User: A tryptophan on one of the target's helices sits in this binding site, among arginines and other aromatic residues. The target is holo-[acyl-carrier-protein] synthase, and the binder is a nanobody.

Target sequence: MKQYLGVDIIEISRIEKAIDRWGDAFLDRIFTPAEKEKYRNRPESLAARFAAKEAAVKALGCNEIIYRDIEIVADAGKRPEISLTGRAEVFARDLGIANLAVSLSHSRDYAVAVVSGFS

Starting nanobody: QVQLVESGGGLVQPGGSLRLSCAASGFTFSYYPMIWVRQAPGKGPEWIAYIYGTPTYFRDDSTKGRFTISRDNAKNTLYLQMTSLKPEDTALYYCARNSYEMNNVDYRGPGTQVTVSS

Computed backbone of the complex, before any changes:
Amino acid sequence: MKQYLGVDIIEISRIEKAIDRWGDAFLDRIFTPAEKEKYRNRPESLAARFAAKEAAVKALGCNEIIYRDIEIVADAGKRPEISLTGRAEVFARDLGIANLAVSLSHSRDYAVAVVSGFS
Amino acid sequence: QVQLVESGGGLVQPGGSLRLSCAASGFTFSYYPMIWVRQAPGKGPEWIAYIYGTPTYFRDDSTKGRFTISRDNAKNTLYLQMTSLKPEDTALYYCARNSYEMNNVDYRGPGTQVTVSS
């Protein structure tokens, strides 16, 4: 059994600045349509999901994953889950990882995410 | 080593058209968003057009209806088709690669001059 871990922390203001500078070009590159629709006015939630995608990239060990291929799905009252598609899904399958677990948190200024997987 | 080399600039009359090309090498071109940036005399650089896949994006409406950004991933080439050129479009135009983190520019080319003058 092999354990795969990733962690990332980001200043929420960096997400705000990227949106101010790039608008939809930034949002559409990083977030899925569902994530954008749900969170575009909640920079702390976007920052946590950005950190989760970064943490997932670190856990998978792949340098050039398209961030839209990593979706953080969260229904009200349920734990967030990771859904992988495209290259991220293929790379996880090649490592023998059936699924990735994620946990998110934020303070006033920072968001953090941890991602874990087992093969 | 990452290289970006622009071509296709020149002198053109108002109302004219130009097609800029950017030849990319030293990286997996298709994995990166690409940008056209321009710098007018005495001004700071400003991004004008962005492409990764579809749709494409423009910083403002002043160029959106006149410029088209495209890429050919098989040829590792980025394009900017400019039409209805105006004197205020006079600038050094260069292509840039966005990093996959936070839409930052990490590499740019030396640029190609576009001069719109009657």
């Amino acid at each position: 059994m092999k354990q795969y871990l990733g962690v990332d922390i980001i200043e929420i203001s960096r997400i705000e600045k990227a949106i101010d500078r790039w608008g939809d070009a930034f949002l559409d590159r990083i977030f899925t349509p569902a994530e954008k629709e749900k969170y575009r006015n909640r920079p702390e939630s976007l920052a946590a999901r950005f950190a989760a995608k970064e943490a997932a990239v670190k856990a998978l060990g792949c340098n050039e994953i398209i961030y839209r291929d990593i979706e953080i799905v969260a229904d009200a009252g349920k734990r967030p889950e990771i859904s992988l598609t495209g290259r991220a899904e293929v790379f996880a399958r090649d490592l023998g990882i059936a699924n990735l677990a994620v946990s998110l948190s934020h303070s006033r200024d920072y968001a953090v995410a941890v991602v874990s997987g087992f093969s | 080593q990452v290289q970006l080399v622009e071509s296709g600039g020149g002198l053109v009359q108002p109302g004219g058209s130009l097609r800029l090309s950017c030849a990319a090498s030293g990286f997996t071109f298709s994995y990166y968003p690409m940008i056209w940036v321009r710098q007018a005399p005495g001004k700071g650089p400003e991004w004008i057009a962005y492409i990764y896949g579809t749709p494409t994006y423009f910083r403002d409406d002043s160029t959106k209806g006149r410029f088209t950004i495209s890429r050919d991933n098989a040829k590792n080439t980025l394009y900017l088709q400019m039409t209805s050129l105006k004197p205020e479009d006079t600038a050094l135009y260069y292509c840039a690669r966005n990093s996959y983190e936070m839409n930052n520019v990490d590499y740019r080319g030396p640029g190609t001059q576009v001069t719109v003058s009657s």

How do the two meet?

Model: The structures and binding outcomes here may be plausible, but all are computed rather than measured. Numbering is sequential along each chain, not by an antibody scheme.

That tryptophan is the target's Trp22, touched by the binder's Ile35, Trp47 and Asn103. CDR1 reaches the target's Arg29, Glu64 and Arg87, while CDR2 lies against Asp24, Ala25 and Asp28. CDR3 hydrogen-bonds to Arg29 and meets a hydrophobic patch around Phe26 and Phe50. Each round is compared with the reference, the best design so far.

User: What does Y57W do in CDR2?

Model: It scores below the starting design. The binder's Tyr57 rests against the target's Asp24, Ala25 and Asp28 and hydrogen-bonds to Asp28. The tryptophan variant has no reliable predicted pose, perhaps because the larger ring cannot reproduce that bond's geometry.

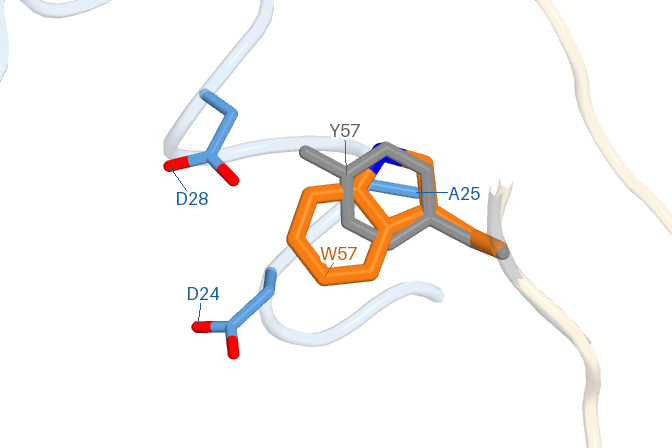
Y57W overlaid on the reference pose, with the old side chain gray, the new one orange and the target's Asp24, Ala25 and Asp28 blue. Dashes in these pictures mark polar contacts in a single prediction; a bond that most other predictions lack is treated as absent in the text.

User: And S99Y/Y100L/N103E in CDR3?

Model: The combination scores below the reference. All three original residues hydrogen-bond to the target's Arg29, with Ser99 and Tyr100 doing so through their backbones. The variant cannot be placed with confidence, and no single mutation can be blamed.

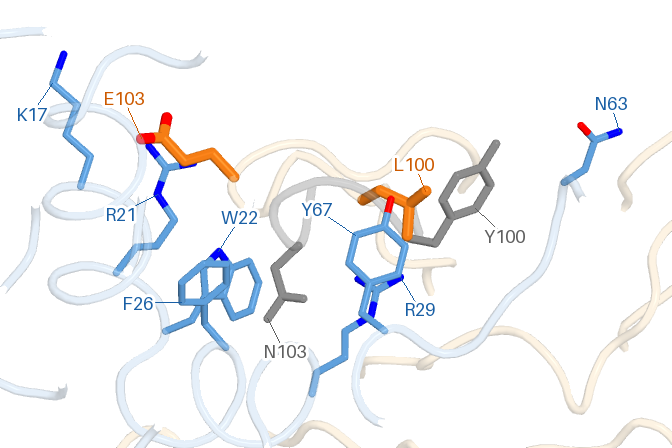
N103E and Y100L overlaid on the reference pose, near the target's Trp22, Phe26, Arg29 and Tyr67.

User: What about I35L in CDR1?

Model: It scores about level with the reference, so Ile35 stays. Both isomers lean on the target's Trp22, which suggests that this contact tolerates either aliphatic shape.

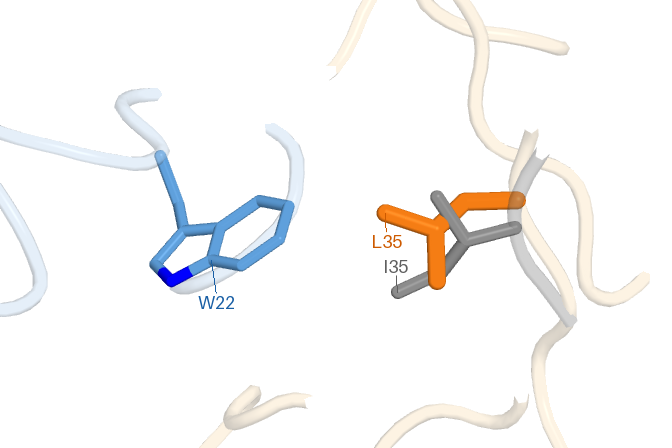
I35L beside the target's Trp22.

User: How does P33R/Y100M/E101K fare?

Model: This variant scores below the reference. The binder's Pro33 originally touches the target's Arg29, Tyr100 touches Tyr67, and Glu101 sits near the like-charged Glu54. Lysine might seem a better neighbour for that acid, but the new pose is uncertain, and the other mutations obscure its effect.

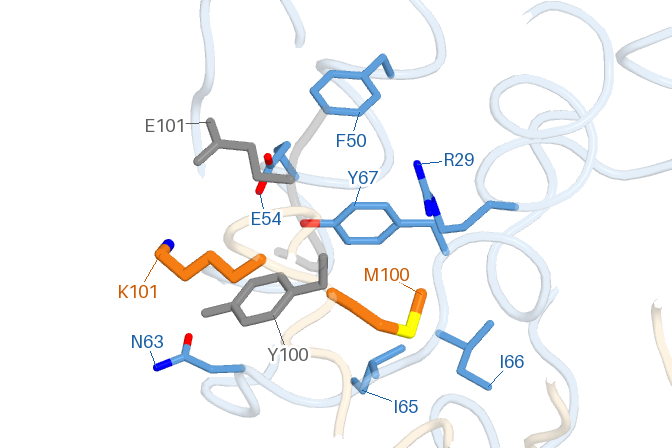
Y100M and E101K with the target's Arg29, Phe50, Glu54 and Tyr67.

User: What happens with N103W?

Model: It scores roughly the same as the reference and is not kept. Tryptophan retains the backbone hydrogen bond to the target's Trp22 and the contact with Phe26, and reaches Ile30 and Phe50. However, the Arg29 bond and the packing against Trp22 go. Nearby, the binder's Met102 loses the target's Ile15, while Glu101 is no longer close to Glu54. The gains and losses may cancel.

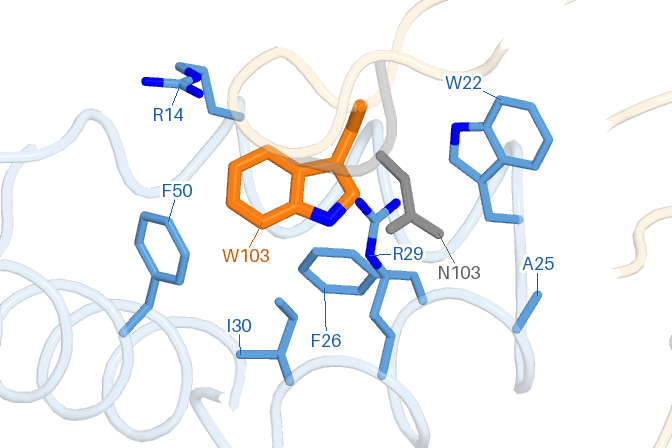
N103W among the target's Trp22, Phe26, Arg29, Ile30 and Phe50.

User: And Y31E/Y32M/P33V in CDR1?

Model: Together they score below the reference. The original tyrosines provide hydrogen bonds, Tyr31 to the target's Arg87 and Tyr32 to its Glu64, while Pro33 meets its Arg29. Without a dependable pose for the variant, it is unclear which change matters.

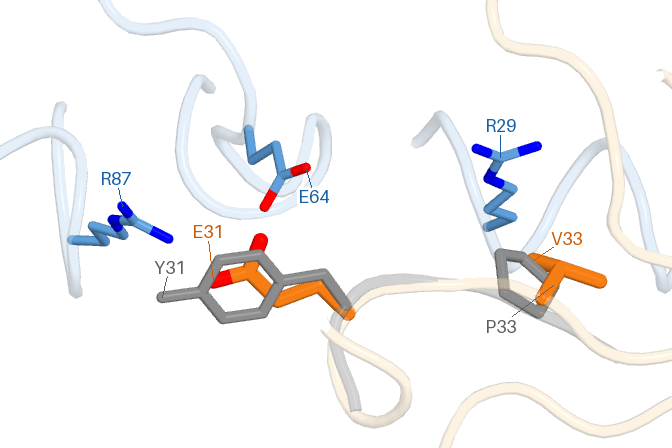
Y31E and P33V overlaid on the reference pose, with the target's Arg29, Glu64 and Arg87.

User: What does Y57R give?

Model: A design that scores below the reference. Arginine could in principle pair with the target's Asp24 or Asp28, yet no convincing pose emerges. Opposite charge apparently does not replace the fit of tyrosine's ring and hydroxyl.

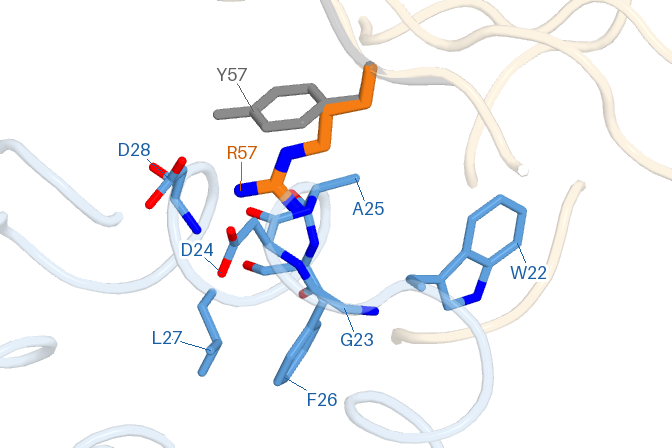
Y57R overlaid on the reference pose, beside the target's Asp24, Ala25 and Asp28.

User: How about Y52K, also in CDR2?

Model: It scores below the reference. The binder's Tyr52 only grazes the target's Ile66, and the variant's placement is uncertain, so the contacts do not explain this result.

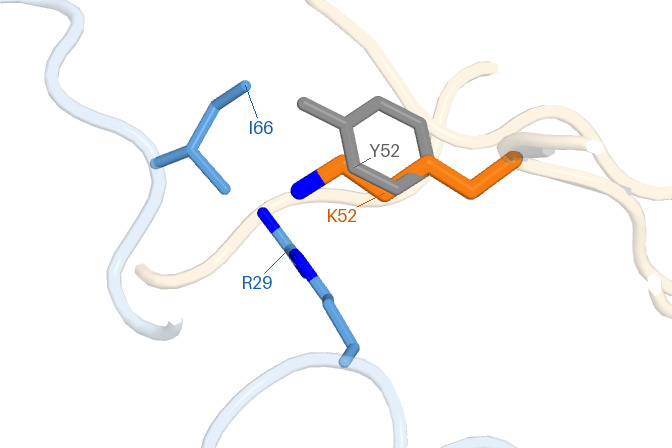
Y52K overlaid on the reference pose, near the target's Arg29 and Ile66.

User: What does E101P do in CDR3?

Model: It scores far above the reference and takes its place. The binder's Glu101 holds a negative charge near the target's Glu54, whereas proline is neutral and nestles against the target's Phe50 and Tyr67. The binder's Tyr100 also gains packing against Arg29 and Ile30, and its Tyr50 against Trp22. Relief of repulsion together with new nonpolar contact probably explains the gain, and proline may also steady the loop.

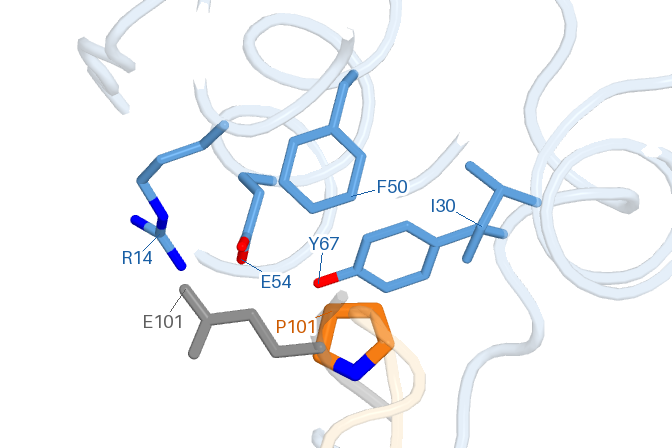
E101P with the target's Phe50, Glu54 and Tyr67.

User: With Pro101 in place, what about Y57F?

Model: That scores far below the new reference. Phenylalanine lacks only the hydroxyl that bonds to the target's Asp28, yet the variant has no trustworthy pose. This points to the hydrogen bond as an important anchor.

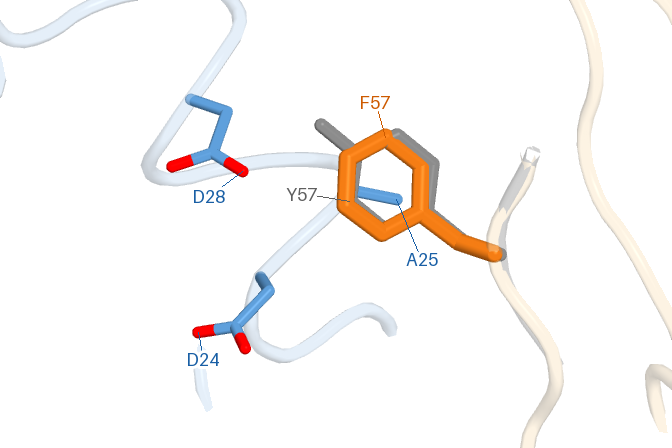
Y57F overlaid on the reference pose, with the target's Asp24, Ala25 and Asp28.

User: And Y57Q?

Model: Glutamine also scores far below the reference, with no settled pose. It can donate a hydrogen bond but has no ring to lay against the target's helix, so the position seems to need both features.

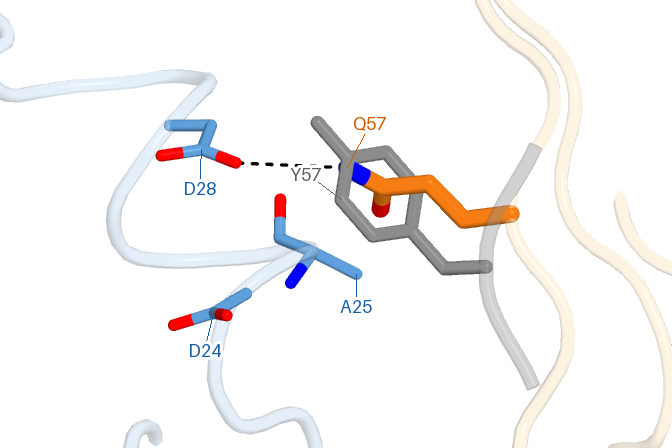
Y57Q beside the target's Asp24, Ala25 and Asp28.

User: What comes of N103M?

Model: It scores far above the reference and is carried forward with Pro101. Asparagine's hydrogen bonds to the target's Trp22 and Arg29 give way to methionine packing against Trp22, Ala25, Phe26 and Arg29. The binder's Asn98 and Tyr100 form new hydrogen bonds to Arg29, although its Ser99 loses one, its Tyr50 leaves Trp22 and its Pro101 leaves Phe50. A flexible, nonpolar chain plausibly suits this aromatic recess while neighbours satisfy the arginine.

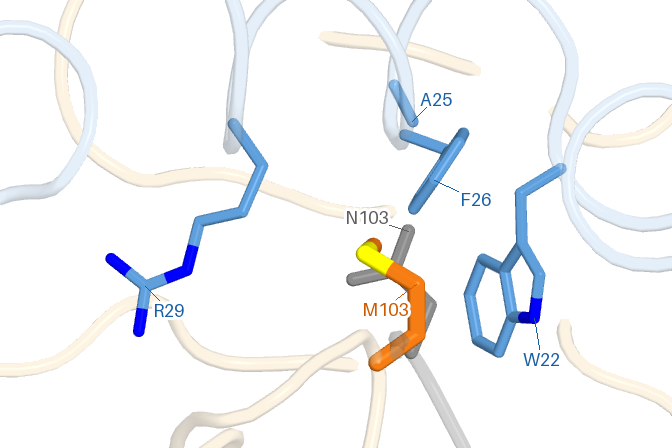
N103M among the target's Trp22, Ala25, Phe26 and Arg29.

User: How does Y100G compare?

Model: It scores below the reference. The binder's Tyr100 touches the target's Arg29, Ile30, Ile66 and Tyr67 and hydrogen-bonds to Arg29 and Tyr67. Glycine offers only a backbone bond to Arg29, and the binder's Pro33 loses that arginine too. Pro101 gains contact with the target's Phe50 and Tyr67, but apparently not enough to compensate.

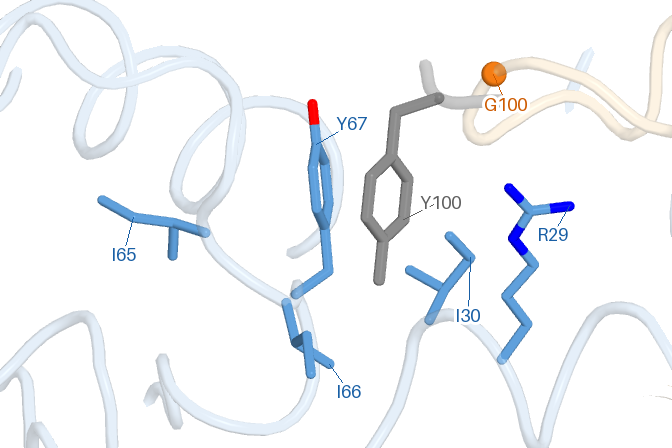
Y100G with the target's Arg29, Ile30, Ile66 and Tyr67.

User: And M102W?

Model: This one scores below the reference. Tryptophan keeps methionine's contacts with the target's Arg14, Ile15, Phe26 and Phe50 and adds Ile10 and Ala18, while the binder's Pro101 gains Phe50 and Tyr67. The contacts do not explain the drop, and touching more of the target is no guarantee of improvement.

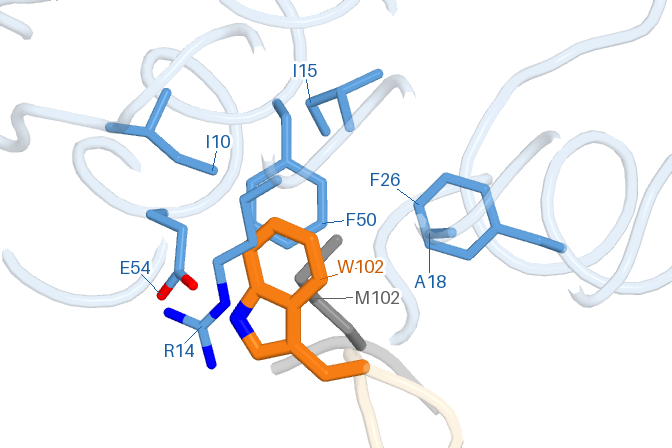
M102W among the target's Ile10, Arg14, Ile15, Ala18, Phe26 and Phe50.

User: What about M103I?

Model: Isoleucine scores far below the reference. It touches the same target residues as methionine, but the loop's contacts shift: Tyr100 loses the target's Ile30, while Pro101 gains Arg29, Phe50 and Tyr67. Branching next to the backbone may fit poorly here, though the contacts alone do not show why.

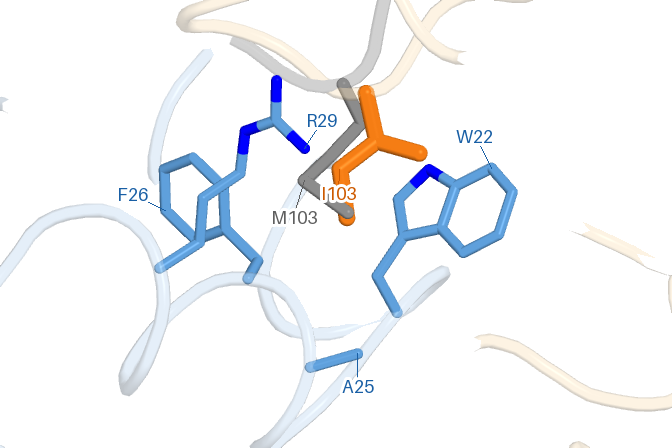
M103I with the target's Trp22, Ala25, Phe26 and Arg29.

User: How does the round with Y57F/S99K/Y100W go?

Model: The trio scores far below the reference. Phe57 stays against the target's helix but loses the Asp28 bond, and Trp100 keeps only packing against Arg29. The binder's Lys99, Tyr50 and Pro101 gain hydrogen bonds to that arginine, while Pro33 loses touch with it. Y57F is harmful alone and probably contributes, but the other effects cannot be separated.

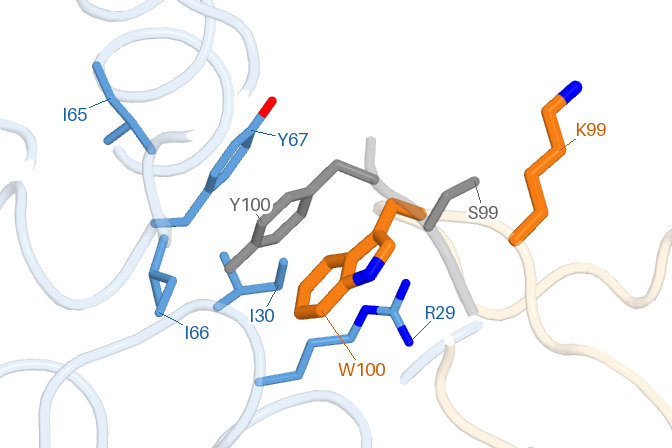
Y100W and S99K near the target's Arg29, Ile30, Ile66 and Tyr67.

User: And N98I/Y100G/M102W?

Model: This combination scores above the reference and replaces it. Ile98 trades asparagine's hydrogen bond to the target's Arg29 for packing against Trp22. Gly100 and Trp102 make the same contacts as in their single variants, and Pro101 again meets the target's Phe50 and Tyr67.

Y100G and M102W each lose ground alone. Ile98 may outweigh their costs, or glycine may give the loop freedom to accommodate tryptophan. No variant isolates N98I, so the credit belongs to the set.

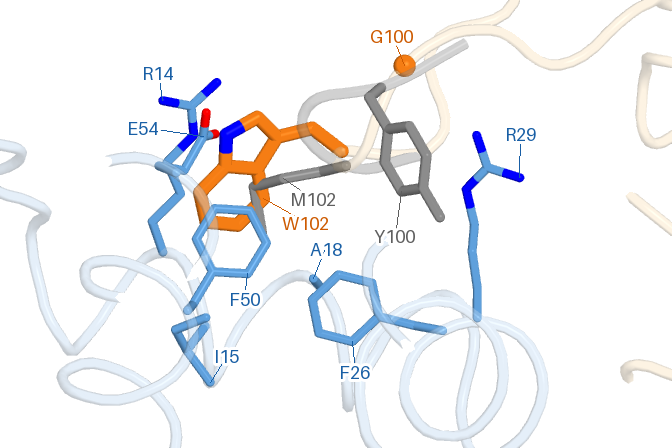
M102W and Y100G with the target's Arg14, Ile15, Ala18, Phe26, Arg29 and Phe50.

User: What does W102D do from there?

Model: It scores far below the reference. Aspartate forms a salt bridge with the target's Arg14 but gives up tryptophan's packing against Ile10, Arg14, Ile15, Ala18, Phe26 and Phe50. A charge pair seems a poor exchange for covering this largely hydrophobic patch.

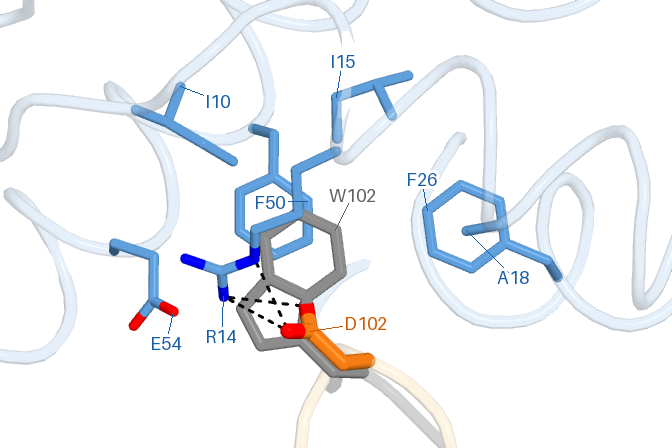
W102D among the target's Ile10, Arg14, Ile15, Phe26 and Phe50.

User: Which design is best overall?

Model: The one carrying N98I/Y100G/E101P/M102W/N103M. It scores far above the start, and its interface is predicted with confidence.

Final nanobody: QVQLVESGGGLVQPGGSLRLSCAASGFTFSYYPMIWVRQAPGKGPEWIAYIYGTPTYFRDDSTKGRFTISRDNAKNTLYLQMTSLKPEDTALYYCARISGPWMNVDYRGPGTQVTVSS

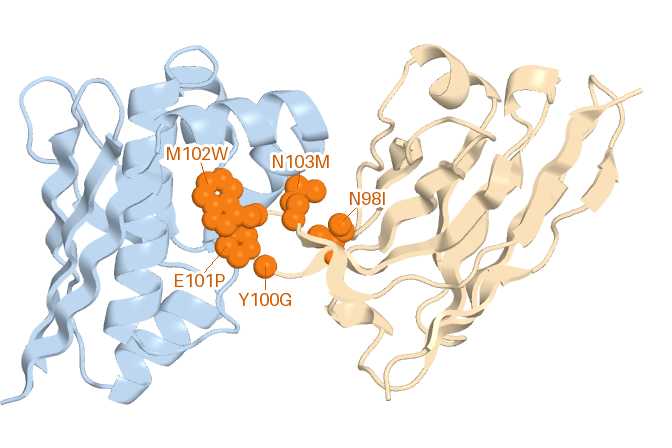
The whole final complex, with the target pale blue, the binder pale orange and the side chains that differ from the start as orange spheres.

User: So what does this target want from a binder?

Model: The predictions favor a largely nonpolar CDR3 over the target's helices. The clearest preferences are proline at binder position 101, against the target's Phe50 and Tyr67, and methionine at 103, beside Trp22 and Phe26. Position 102 suits a large hydrophobic side chain, with tryptophan favored over methionine only in the company of Ile98 and Gly100. That glycine's backbone keeps a hydrogen bond to the target's Arg29.

Outside CDR3, they favor tyrosine at 57, with its ring on the helix and its hydroxyl bonded to the target's Asp28. The binder's Ile35 and Trp47 join Ile98 around Trp22, and leucine appears tolerable at 35.

They disfavor an acid at 101 near the target's Glu54, aspartate at 102, isoleucine at 103, lysine at 52 and every replacement tried for Tyr57. Within CDR3, neighbouring mutations are best judged together, since one that scores below the reference alone can belong to a set that scores above it.